# Designing a nanobody against a ParB N-terminal domain: the substitutions, one step at a time

The site on this target poses a mixed chemical problem. A greasy patch made by Val46, Leu47, Leu50, Ala121, Ala142 and Val144 lies among charges of both signs: Arg34, Arg39, Arg120, Arg148 and Arg165 on one side of the ledger, Glu37, Glu38, Asp49, Asp117 and Asp118 on the other. A binder has to bury something hydrophobic here without stranding a charge or putting like beside like.

The target is a ParB N-terminal domain-containing protein from Actinomadura, possibly shown as just one domain. The binder is a nanobody, a single antibody domain that usually makes contact through three loops, CDR1 to CDR3. Every structure and every outcome below was computed, and nothing here has been tested at the bench.

Target sequence: MRKAPIDTSQFIRLFLGRHVRAQLSPDLLGDPERGVEERFSTSRDVLGDLLTVWYATASGHQTEWNHPEAVTHTVRQASDVLKRWDRERRDTLDRLVRCFRAQDEPVQLVLPALALDDGRALILDGTHRAVAAYHAGVPVTALVYALRAPLSARMLPDLTHHLPRPGTPGGTL

Starting nanobody sequence: DVQLQESGGGLVQAGGSLRLSCAASGSLSDYSVKGWWRQAPGKEREFVARIERDGTTDLADSVKGRFTISIDSAENTLALQMNRLKPEDTAVYYCFAGLFRAYWGQGTQVTVSS

Here is the predicted structure of the unmutated complex.
């Protein structure tokens, strides 16, 4: 059986701070044996497929998870619309892109995520670095810690935006 | 990338059984989750069953005790054994496999007559 190198308690301790909205109390985590799956990739295409907690309205204005018509973004999609994010987010992304393009070593990303029911991963933290690394087009190593748990809106209300698309078989991001 | 192809669908009387198979162009062991979703006409796509890389399975409450999901490693196929079928099981059944991205088959029709 494949094992994650960290357990759920370590995941919570290492990755969840005050800016991360996920609620991971024991009553929400379900079977304690599910744990955390480690997913490693050096593929830019794989990095681009990761889901983010960044949202915009249909007209392209940055918004939050609680907007009723929030539009989700993968890392690739967030990179594609980089200039439409607010100034603070854009300035952070621009600085990171310049930094990553200047370094000689591959960018190392360590990304806590929720494992979705169809195998996709929703990043809980590190979105600026992920989007900037993708946008910069530089070599990347991505280590994704995907928490396996029964998903619920109480755990993370964003999840209502990330359901599989109804009526679209063979959907890939 | 993996391509998925379902087979084994058809018309069956209520109480009957069907076995769906899903052939994959690449190794299913490479994907963290594999499974089945279904969609009846005019309804949203509904989760049916999944099996994870570590062998953990999960089934929708509506099919627990009646359906079994399995992987045949030698044939590199995902299977769904469906027993005691009911008319409400009528749907197009889609195979999926996921790791970062989800891949779906084209679907196979299952029709359960009363």
């Amino acid at each position: 059986m494949r094992k994650a190198p960290i357990d759920t308690s370590q995941f919570i301790r290492l990755f969840l701070g005050r800016h991360v909205r996920a609620q991971l109390s024991p009553d929400l985590l379900g079977d304690p044996e599910r744990g955390v799956e480690e997913r490693f990739s050096t593929s830019r295409d794989v990095l681009g497929d990761l889901l983010t907690v960044w949202y915009a309205t249909a007209s392209g204005h940055q918004t939050e998870w609680n907007h009723p018509e929030a539009v989700t973004h993968t890392v690739r999609q967030a990179s594609d619309v980089l200039k439409r994010w607010d100034r603070e987010r854009r300035d952070t992304l621009d600085r990171l892109v310049r930094c990553f393009r200047a370094q000689d070593e591959p960018v190392q990303l360590v990304l806590p995520a929720l494992a979705l029911d169809d195998g996709r991963a929703l990043i809980l933290d590190g979105t600026h670095r992920a989007v900037a690394a993708y946008h910069a087009g530089v070599p990347v190593t991505a280590l994704v810690y995907a928490l396996r748990a029964p998903l619920s809106a109480r755990m993370l209300p964003d999840l209502t935006h990330h359901l599989p698309r109804p009526g679209t078989p063979g959907g890939t991001l | 990338d993996v391509q998925l192809q379902e087979s084994g669908g058809g018309l069956v009387q209520a109480g009957g059984s069907l076995r769906l198979s899903c052939a994959a162009s690449g190794s299913l062991s490479d994907y963290s989750v594999k499974g089945w979703w279904r969609q009846a006409p005019g309804k949203e796509r509904e989760f049916v069953a999944r099996i994870e890389r570590d062998g953990t399975t999960d089934l929708a409450d509506s099919v627990k005790g009646r359906f079994t999901i399995s992987i045949d490693s030698a044939e590199n196929t995902l299977a769904l054994q469906m027993n005691r079928l009911k008319p409400e099981d009528t749907a197009v059944y889609y195979c999926f496999a996921g790791l970062f991205r989800a891949y779906w088959g084209q679907g196979t029709q299952v029709t359960v007559s009363s």

Residues are numbered straight along each chain, not by an antibody scheme. The model could not place the starting nanobody on the target reliably, so its contacts were unknown. Each step below was made on the running best and compared with it.

## Step 1: Arg50Tyr + Leu99Asn

This step joined a CDR2 substitution, Arg50Tyr, to a CDR3 substitution, Leu99Asn. Together they came out behind in the prediction, and the starting design remained the running best. One traded a positive charge for an aromatic ring, the other a greasy side chain for a polar amide. Neither design had a dependable placement, so the contacts cannot explain the result or divide the blame.

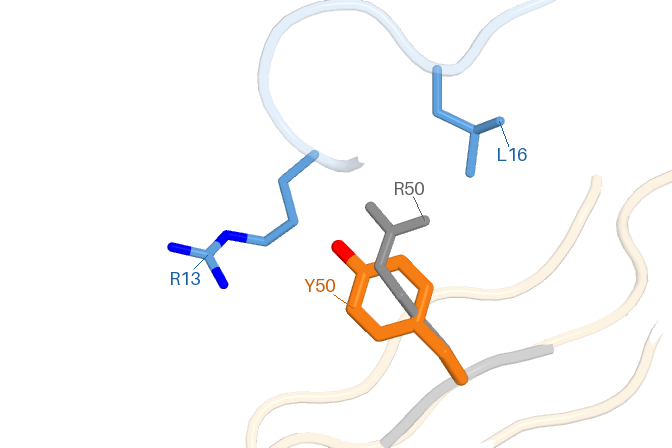
Close-up of Arg50Tyr with target residues Arg13 and Leu16, the old side chain in gray, the new one in orange and the target in blue, and the old binder laid onto the new pose. Throughout, dashed lines are the polar contacts of just the one model drawn; the text goes by what most predictions agree on, which may be fewer bonds.

## Step 2: Arg50Gln

Here Arg50 in CDR2 became glutamine on its own. The substitution was expected to hurt, so arginine stayed. Glutamine is polar and can still hydrogen-bond, but it has no positive charge. That loss may matter on a surface with several acidic residues, though no trustworthy contacts were available to confirm it.

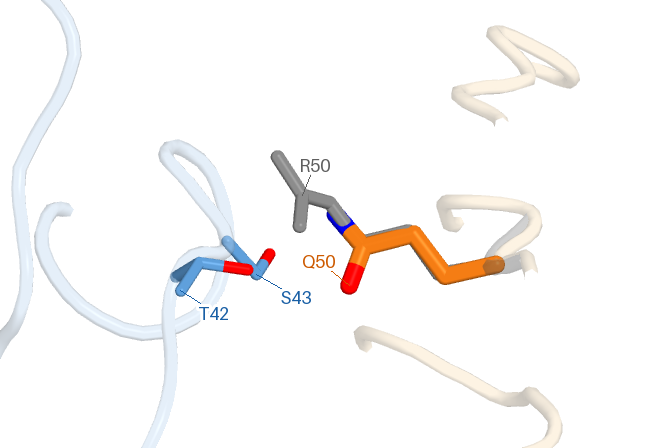
Close-up of Arg50Gln with target residues Thr42 and Ser43, the old binder laid onto the new pose.

## Step 3: Asp54Tyr

Asp54, also in CDR2, was replaced by tyrosine. The substitution was predicted to be harmless, level with the running best, and it was not carried forward. A small negative side chain had become a large aromatic one with almost no effect on the estimate. With both placements uncertain, the contacts do not say why.

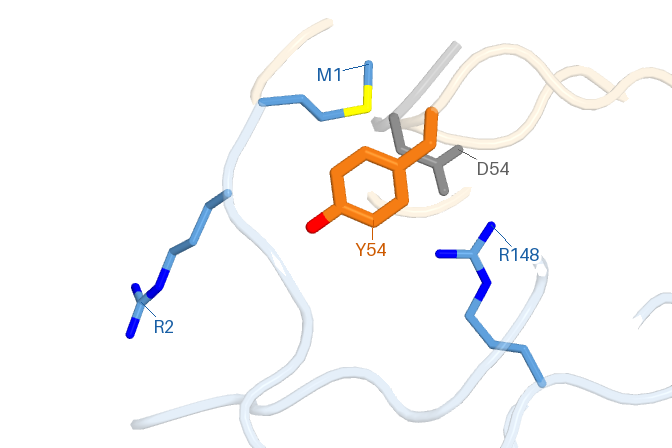
Close-up of Asp54Tyr with target residues Met1, Arg2 and Arg148.

## Step 4: Ala102Tyr

This substitution put a bulky tyrosine in place of the small Ala102 in CDR3. The predicted effect was negative, and alanine was kept. Size is the obvious suspect, since a large ring needs room that a methyl group does not. That remains a guess, because neither version was placed reliably.

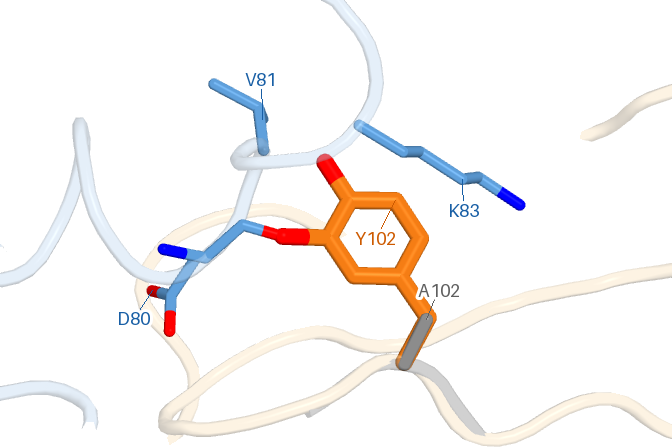
Close-up of Ala102Tyr with target residues Asp80, Val81 and Lys83, the old binder laid onto the new pose.

## Step 5: Asp58Ser

Asp58, near the end of CDR2, became serine, which removed a negative charge but kept a small polar side chain. It came out about even with the running best in the prediction, and the aspartate was retained. No reliable contact was available for either residue, so the neutral result has no structural explanation.

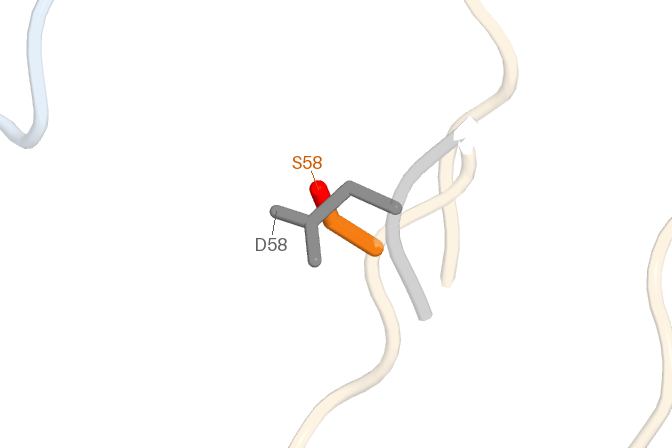
Close-up of Asp58Ser, with no target residue close enough to be drawn.

## Step 6: Tyr103Val

Tyr103 in CDR3 was changed to valine. This was predicted to be harmful, and the running best kept its tyrosine. Valine is smaller, and it lacks both the aromatic ring and the hydroxyl group. Either loss could be responsible, and the uncertain models cannot separate them.

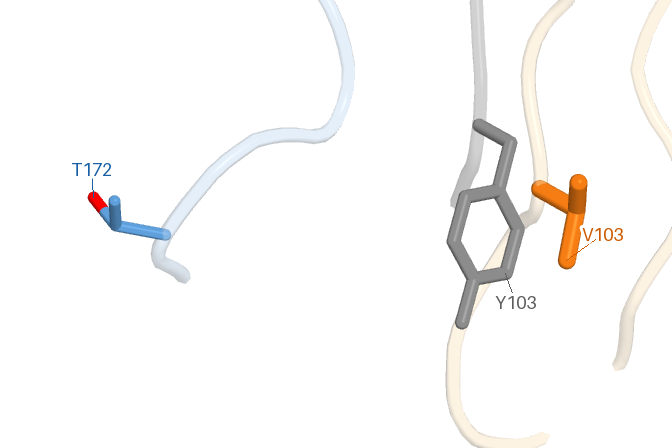
Close-up of Tyr103Val with target residue Thr172.

## Step 7: Phe100Glu

In the middle of CDR3, Phe100 gave way to glutamate. The substitution was expected to hurt, and phenylalanine stayed. Few swaps are more drastic: a greasy ring became a negative charge, which is costly to bury beside hydrophobic residues. Whether position 100 met such residues could not be read from these models.

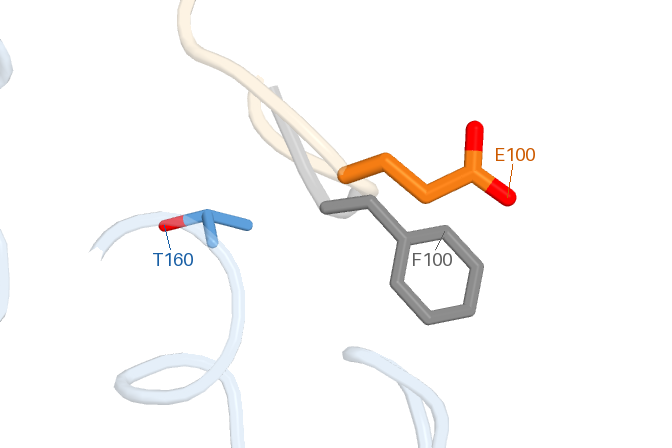
Close-up of Phe100Glu with target residue Thr160, the old binder laid onto the new pose.

## Step 8: Ala102Lys

Position 102 in CDR3 was tried again, this time with lysine, which is long and positively charged. It came out behind in the prediction, so Ala102 remained. Like tyrosine in step 4, lysine is much larger than alanine, so bulk may be the shared difficulty. There was still no dependable placement to check that against.

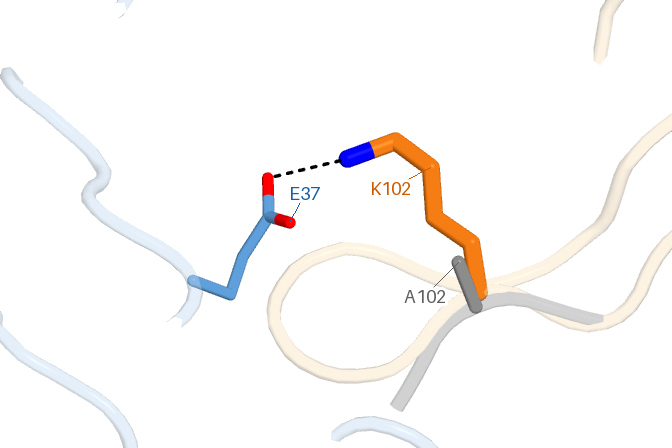
Close-up of Ala102Lys with target residue Glu37, the old binder laid onto the new pose.

## Step 9: Arg101Asn

Arg101, another CDR3 residue, was replaced by asparagine. The predicted effect was negative, and the running best was still the starting design. The substitution shortened the side chain and removed its positive charge. The contacts offered no way to tell which of those changes counted.

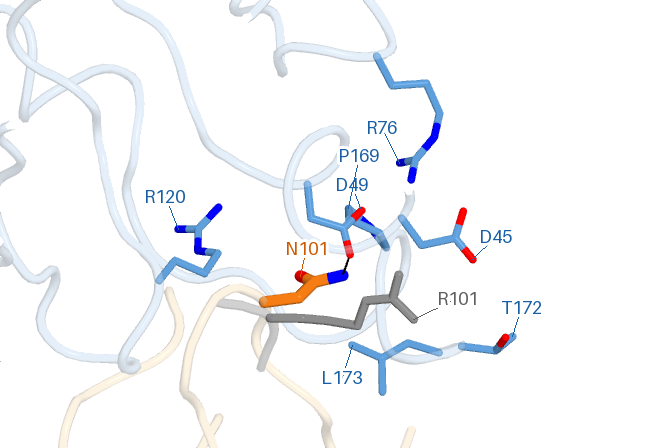
Close-up of Arg101Asn with target residues Asp45, Asp49, Arg76, Arg120, Pro169, Thr172 and Leu173.

## Step 10: Gly98Ala

Gly98, early in CDR3, became alanine, a gain of a single methyl group. It came out far ahead in the prediction, and Ala98 was carried forward as part of a new running best. The model could now place the nanobody with confidence, with Ala98 resting against the target's Gly119. Alanine is less flexible than glycine, so a steadier loop may be part of the reason. The earlier design had no reliable contacts for comparison.

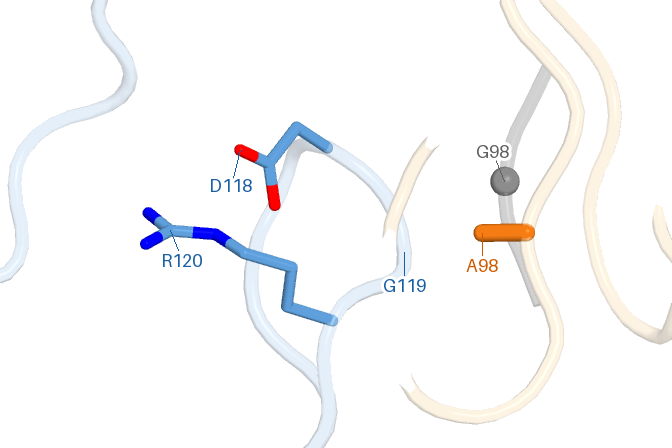
Close-up of Gly98Ala with target residues Asp118, Gly119 and Arg120.

## Step 11: Phe100Leu

With Ala98 in place, Phe100 was changed to leucine. This was expected to hurt badly, and phenylalanine stayed. In the running best, Phe100 nestled among the target's Arg39, Ser41, Val46, Leu47, Leu50, Ala142 and Val144, while its backbone hydrogen-bonded with the backbone of Ala121. With leucine, the confident placement was gone. Leucine is greasy too, but it is smaller and not aromatic, so it probably filled this patch less well.

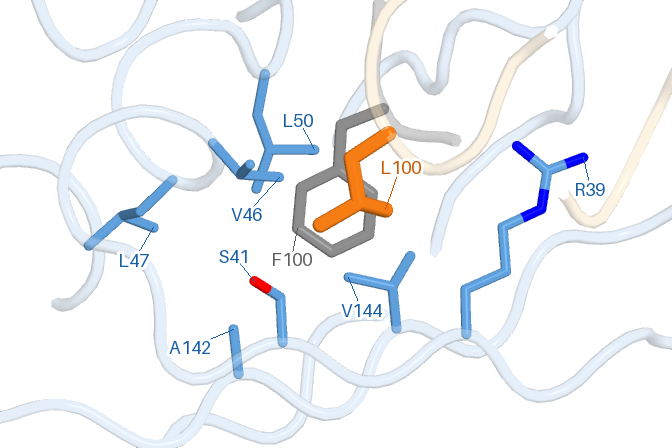
Close-up of Phe100Leu with target residues Arg39, Ser41, Val46, Leu47, Leu50, Ala142 and Val144.

## Step 12: Ser32Val

Ser32 in CDR1 was swapped for valine. The substitution came out behind in the prediction, and serine was retained. Ser32 had hydrogen-bonded to the target's Glu37 and touched Arg39. Val32 touched both residues but could not form that hydrogen bond with its side chain, and the binder's Leu99 also lost its contact with Arg39. The missing hydrogen bond is one possible cost, though the contacts do not settle the matter.

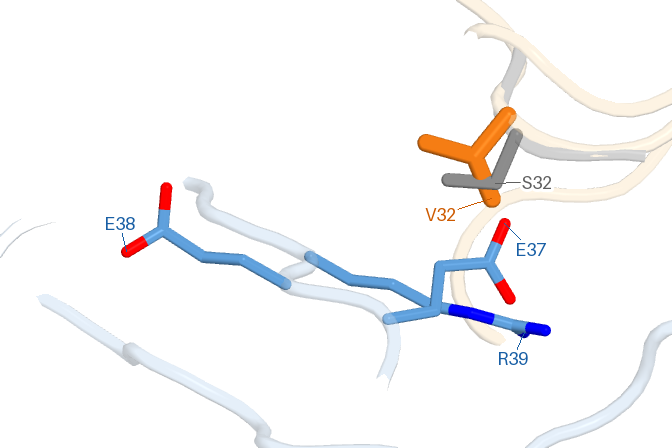
Close-up of Ser32Val with target residues Glu37, Glu38 and Arg39.

## Step 13: Arg50Leu

Arg50 in CDR2 was replaced by leucine. The predicted effect was strongly negative, so arginine stayed once more. It had formed a salt bridge with the target's Asp117, despite sitting near the like-charged Arg34. The leucine version had no reliable placement. An uncharged side chain cannot pair with Asp117, which probably contributed, and the tyrosine and glutamine tried earlier shared that limitation.

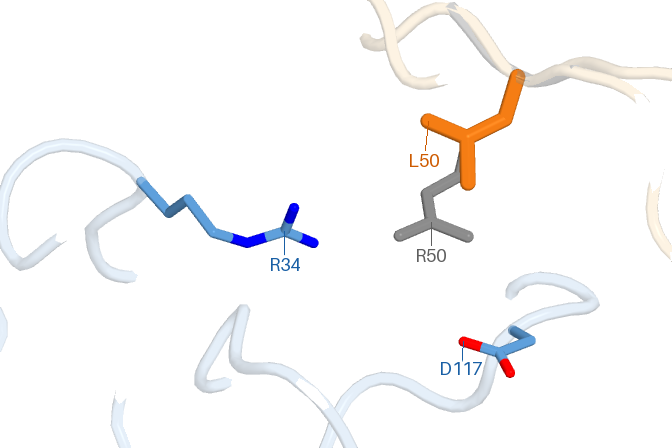
Close-up of Arg50Leu with target residues Arg34 and Asp117, the variant laid onto the earlier design's pose.

## Step 14: Ser32Pro + Arg101Ala

This step paired Ser32Pro in CDR1 with Arg101Ala in CDR3. The pair was expected to help, by a clear margin, and both substitutions entered the running best. Pro32 lay against the target's Glu37 and Arg39, giving up serine's hydrogen bond to Glu37. Ala101 kept the contact with Asp49 that Arg101 had made. Elsewhere, the salt bridge from Arg50 to Asp117 disappeared from the model. On contacts alone this looks like a loss, so they do not explain the gain, nor can it be assigned to either substitution.

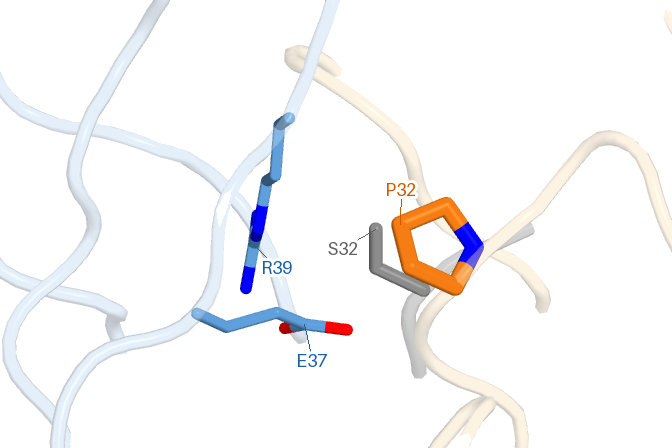
Close-up of Ser32Pro with target residues Glu37 and Arg39.

## Step 15: Glu52Tyr

Glu52 in CDR2 became tyrosine. It came out plainly ahead in the prediction, and Tyr52 joined the running best. Glu52 had formed a salt bridge with the target's Arg148 but also sat close to Glu37, another negative charge. Tyr52 still lay against Arg148, without the salt bridge. Relief from the repulsion with Glu37 probably outweighed that loss. Elsewhere, the salt bridge between Arg50 and Asp117 returned, and the side chain of the binder's Arg45 gained a hydrogen bond to the backbone of Pro166.

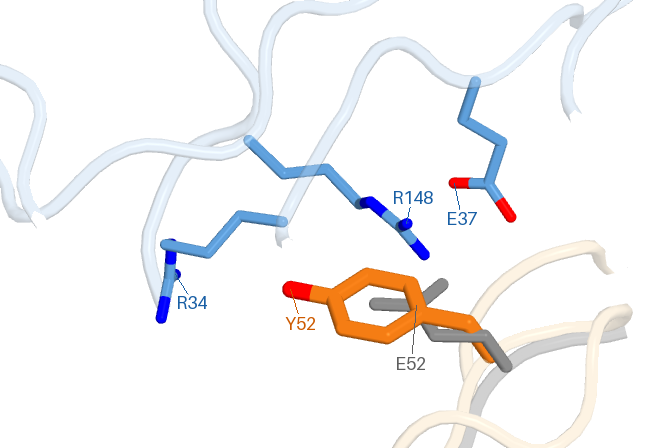
Close-up of Glu52Tyr with target residues Arg34, Glu37 and Arg148.

## Step 16: Leu99Gln

Leu99 in CDR3 was changed to glutamine. This was predicted to be harmful, and leucine was kept. Leu99 had rested against the target's Arg39 and Val46, with its backbone hydrogen-bonded to Arg39. Gln99 preserved that backbone bond and added one from its side chain to the backbone of Phe40, but the contacts with Arg39 and Val46 were lost. A polar amide is likely a poorer partner for Val46 than a greasy side chain. Ala102 also gained a contact with Asp118, while Arg45 lost its hydrogen bond to Pro166.

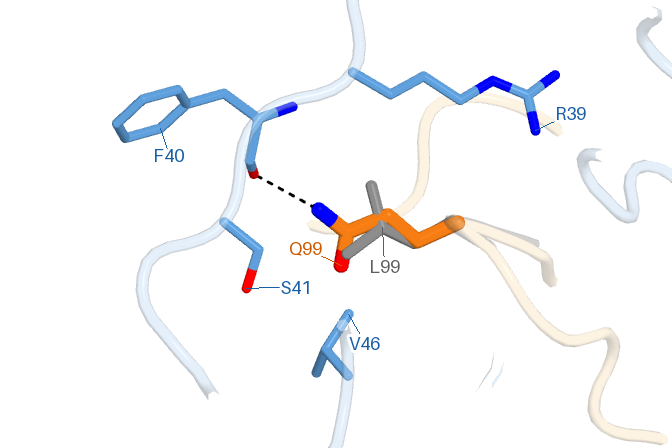
Close-up of Leu99Gln with target residues Arg39, Phe40, Ser41 and Val46.

## Step 17: Phe100Leu

The substitution from step 11 was repeated on the improved background. Again it came out behind in the prediction, though less severely, and Phe100 stayed. This time the placement survived. Leu100 kept its backbone pairing with Ala121 and its contacts with Arg39, Val46, Asp49, Leu50 and Val144, but no longer reached Ser41, Leu47 or Ala142. The smaller side chain probably covered less of the patch. Ala102 gained a contact with Asp118, and Arg45 lost its hydrogen bond to Pro166.

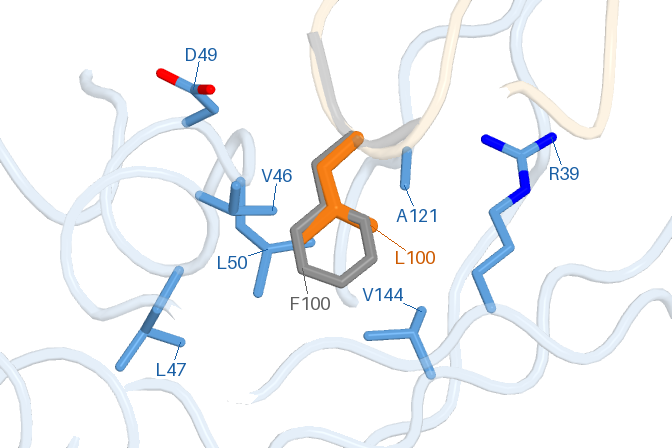
Close-up of Phe100Leu with target residues Arg39, Val46, Leu47, Asp49, Leu50, Ala121 and Val144.

## Step 18: Tyr52Glu + Arg53Leu

Two neighbors in CDR2 changed together: Tyr52 went back to glutamate, and Arg53 became leucine. The pair was expected to hurt badly, and neither substitution was kept. Glu52 regained its salt bridge with the target's Arg148, but also its closeness to Glu37. Arg53 had used its side chain to hydrogen-bond to the backbone of Glu38, whereas Leu53 touched Met1 instead. Contacts from Pro32 to Glu37 and from Trp37 to Asp118 vanished, as did Arg45's hydrogen bond to Pro166, and Arg50 now sat near the like-charged Arg148. Renewed repulsion at Glu37 may have contributed, but the two substitutions cannot be separated.

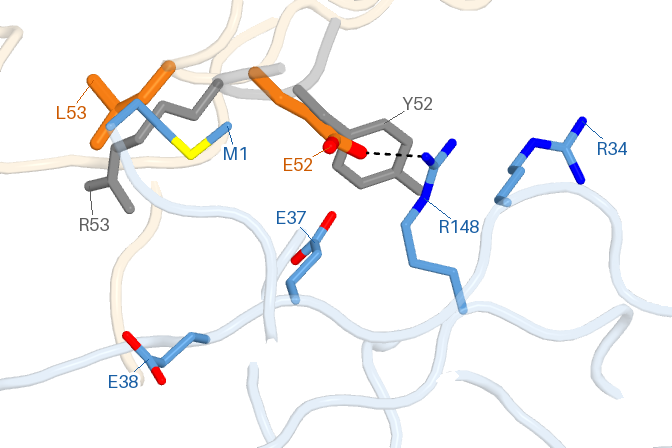
Close-up of Tyr52Glu + Arg53Leu with target residues Met1, Arg34, Glu37, Glu38 and Arg148.

## The overall best design

The best design overall was the one reached in step 15, carrying Ser32Pro, Glu52Tyr, Gly98Ala and Arg101Ala. It was predicted to be far better than the starting nanobody, with a confidently modeled interface.

Final nanobody sequence: DVQLQESGGGLVQAGGSLRLSCAASGSLSDYPVKGWWRQAPGKEREFVARIYRDGTTDLADSVKGRFTISIDSAENTLALQMNRLKPEDTAVYYCFAALFAAYWGQGTQVTVSS

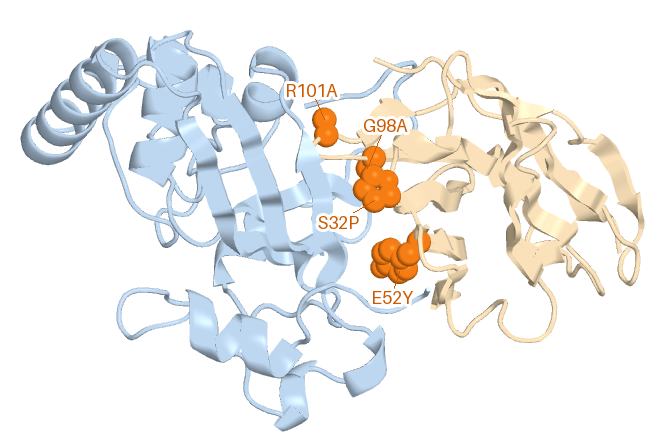
The whole final complex, with the target in pale blue, the binder in pale orange and the side chains that differ from the start as orange spheres.

## What this target wants from a binder

The predictions favor a greasy anchor in CDR3. Position 100 wants a large aromatic side chain: phenylalanine covered the patch around Val46, Leu47 and Val144, while leucine fell behind twice and glutamate once. Position 99 favors leucine against Arg39 and Val46. Glutamine did worse there, as did asparagine, although that was tried only alongside Arg50Tyr.

Small residues suit the rest of that loop. Alanine was strongly preferred to glycine at position 98, and larger residues were not tried there. At position 102, tyrosine and lysine both lost to alanine, though without reliable poses. Tyr103 is worth keeping: valine did worse, and the final model has the tyrosine hydrogen-bonded to Asp49.

In CDR2, the predictions favor a positive charge at position 50, facing Asp117; tyrosine, glutamine and leucine all fell behind, tyrosine only as part of a pair. Position 52 favors tyrosine, which can lie against Arg148 without bringing a negative charge near Glu37. Arg53 looks useful for its hydrogen bond to the backbone of Glu38, but its loss was tested only together with Tyr52Glu. Asp54 and Asp58 form salt bridges with Arg148 and Arg34 in the final model, yet replacing either one early on made little difference.

Proline at position 32 and alanine at position 101 are favored as a pair, with their separate contributions unknown. From the framework, Trp37, Arg45 and Trp104 add contacts around Asp118 and Pro164 to Pro166. The main things to avoid are shrinking or charging the anchor at position 100, losing the positive charge at position 50, and placing an acid beside Glu37.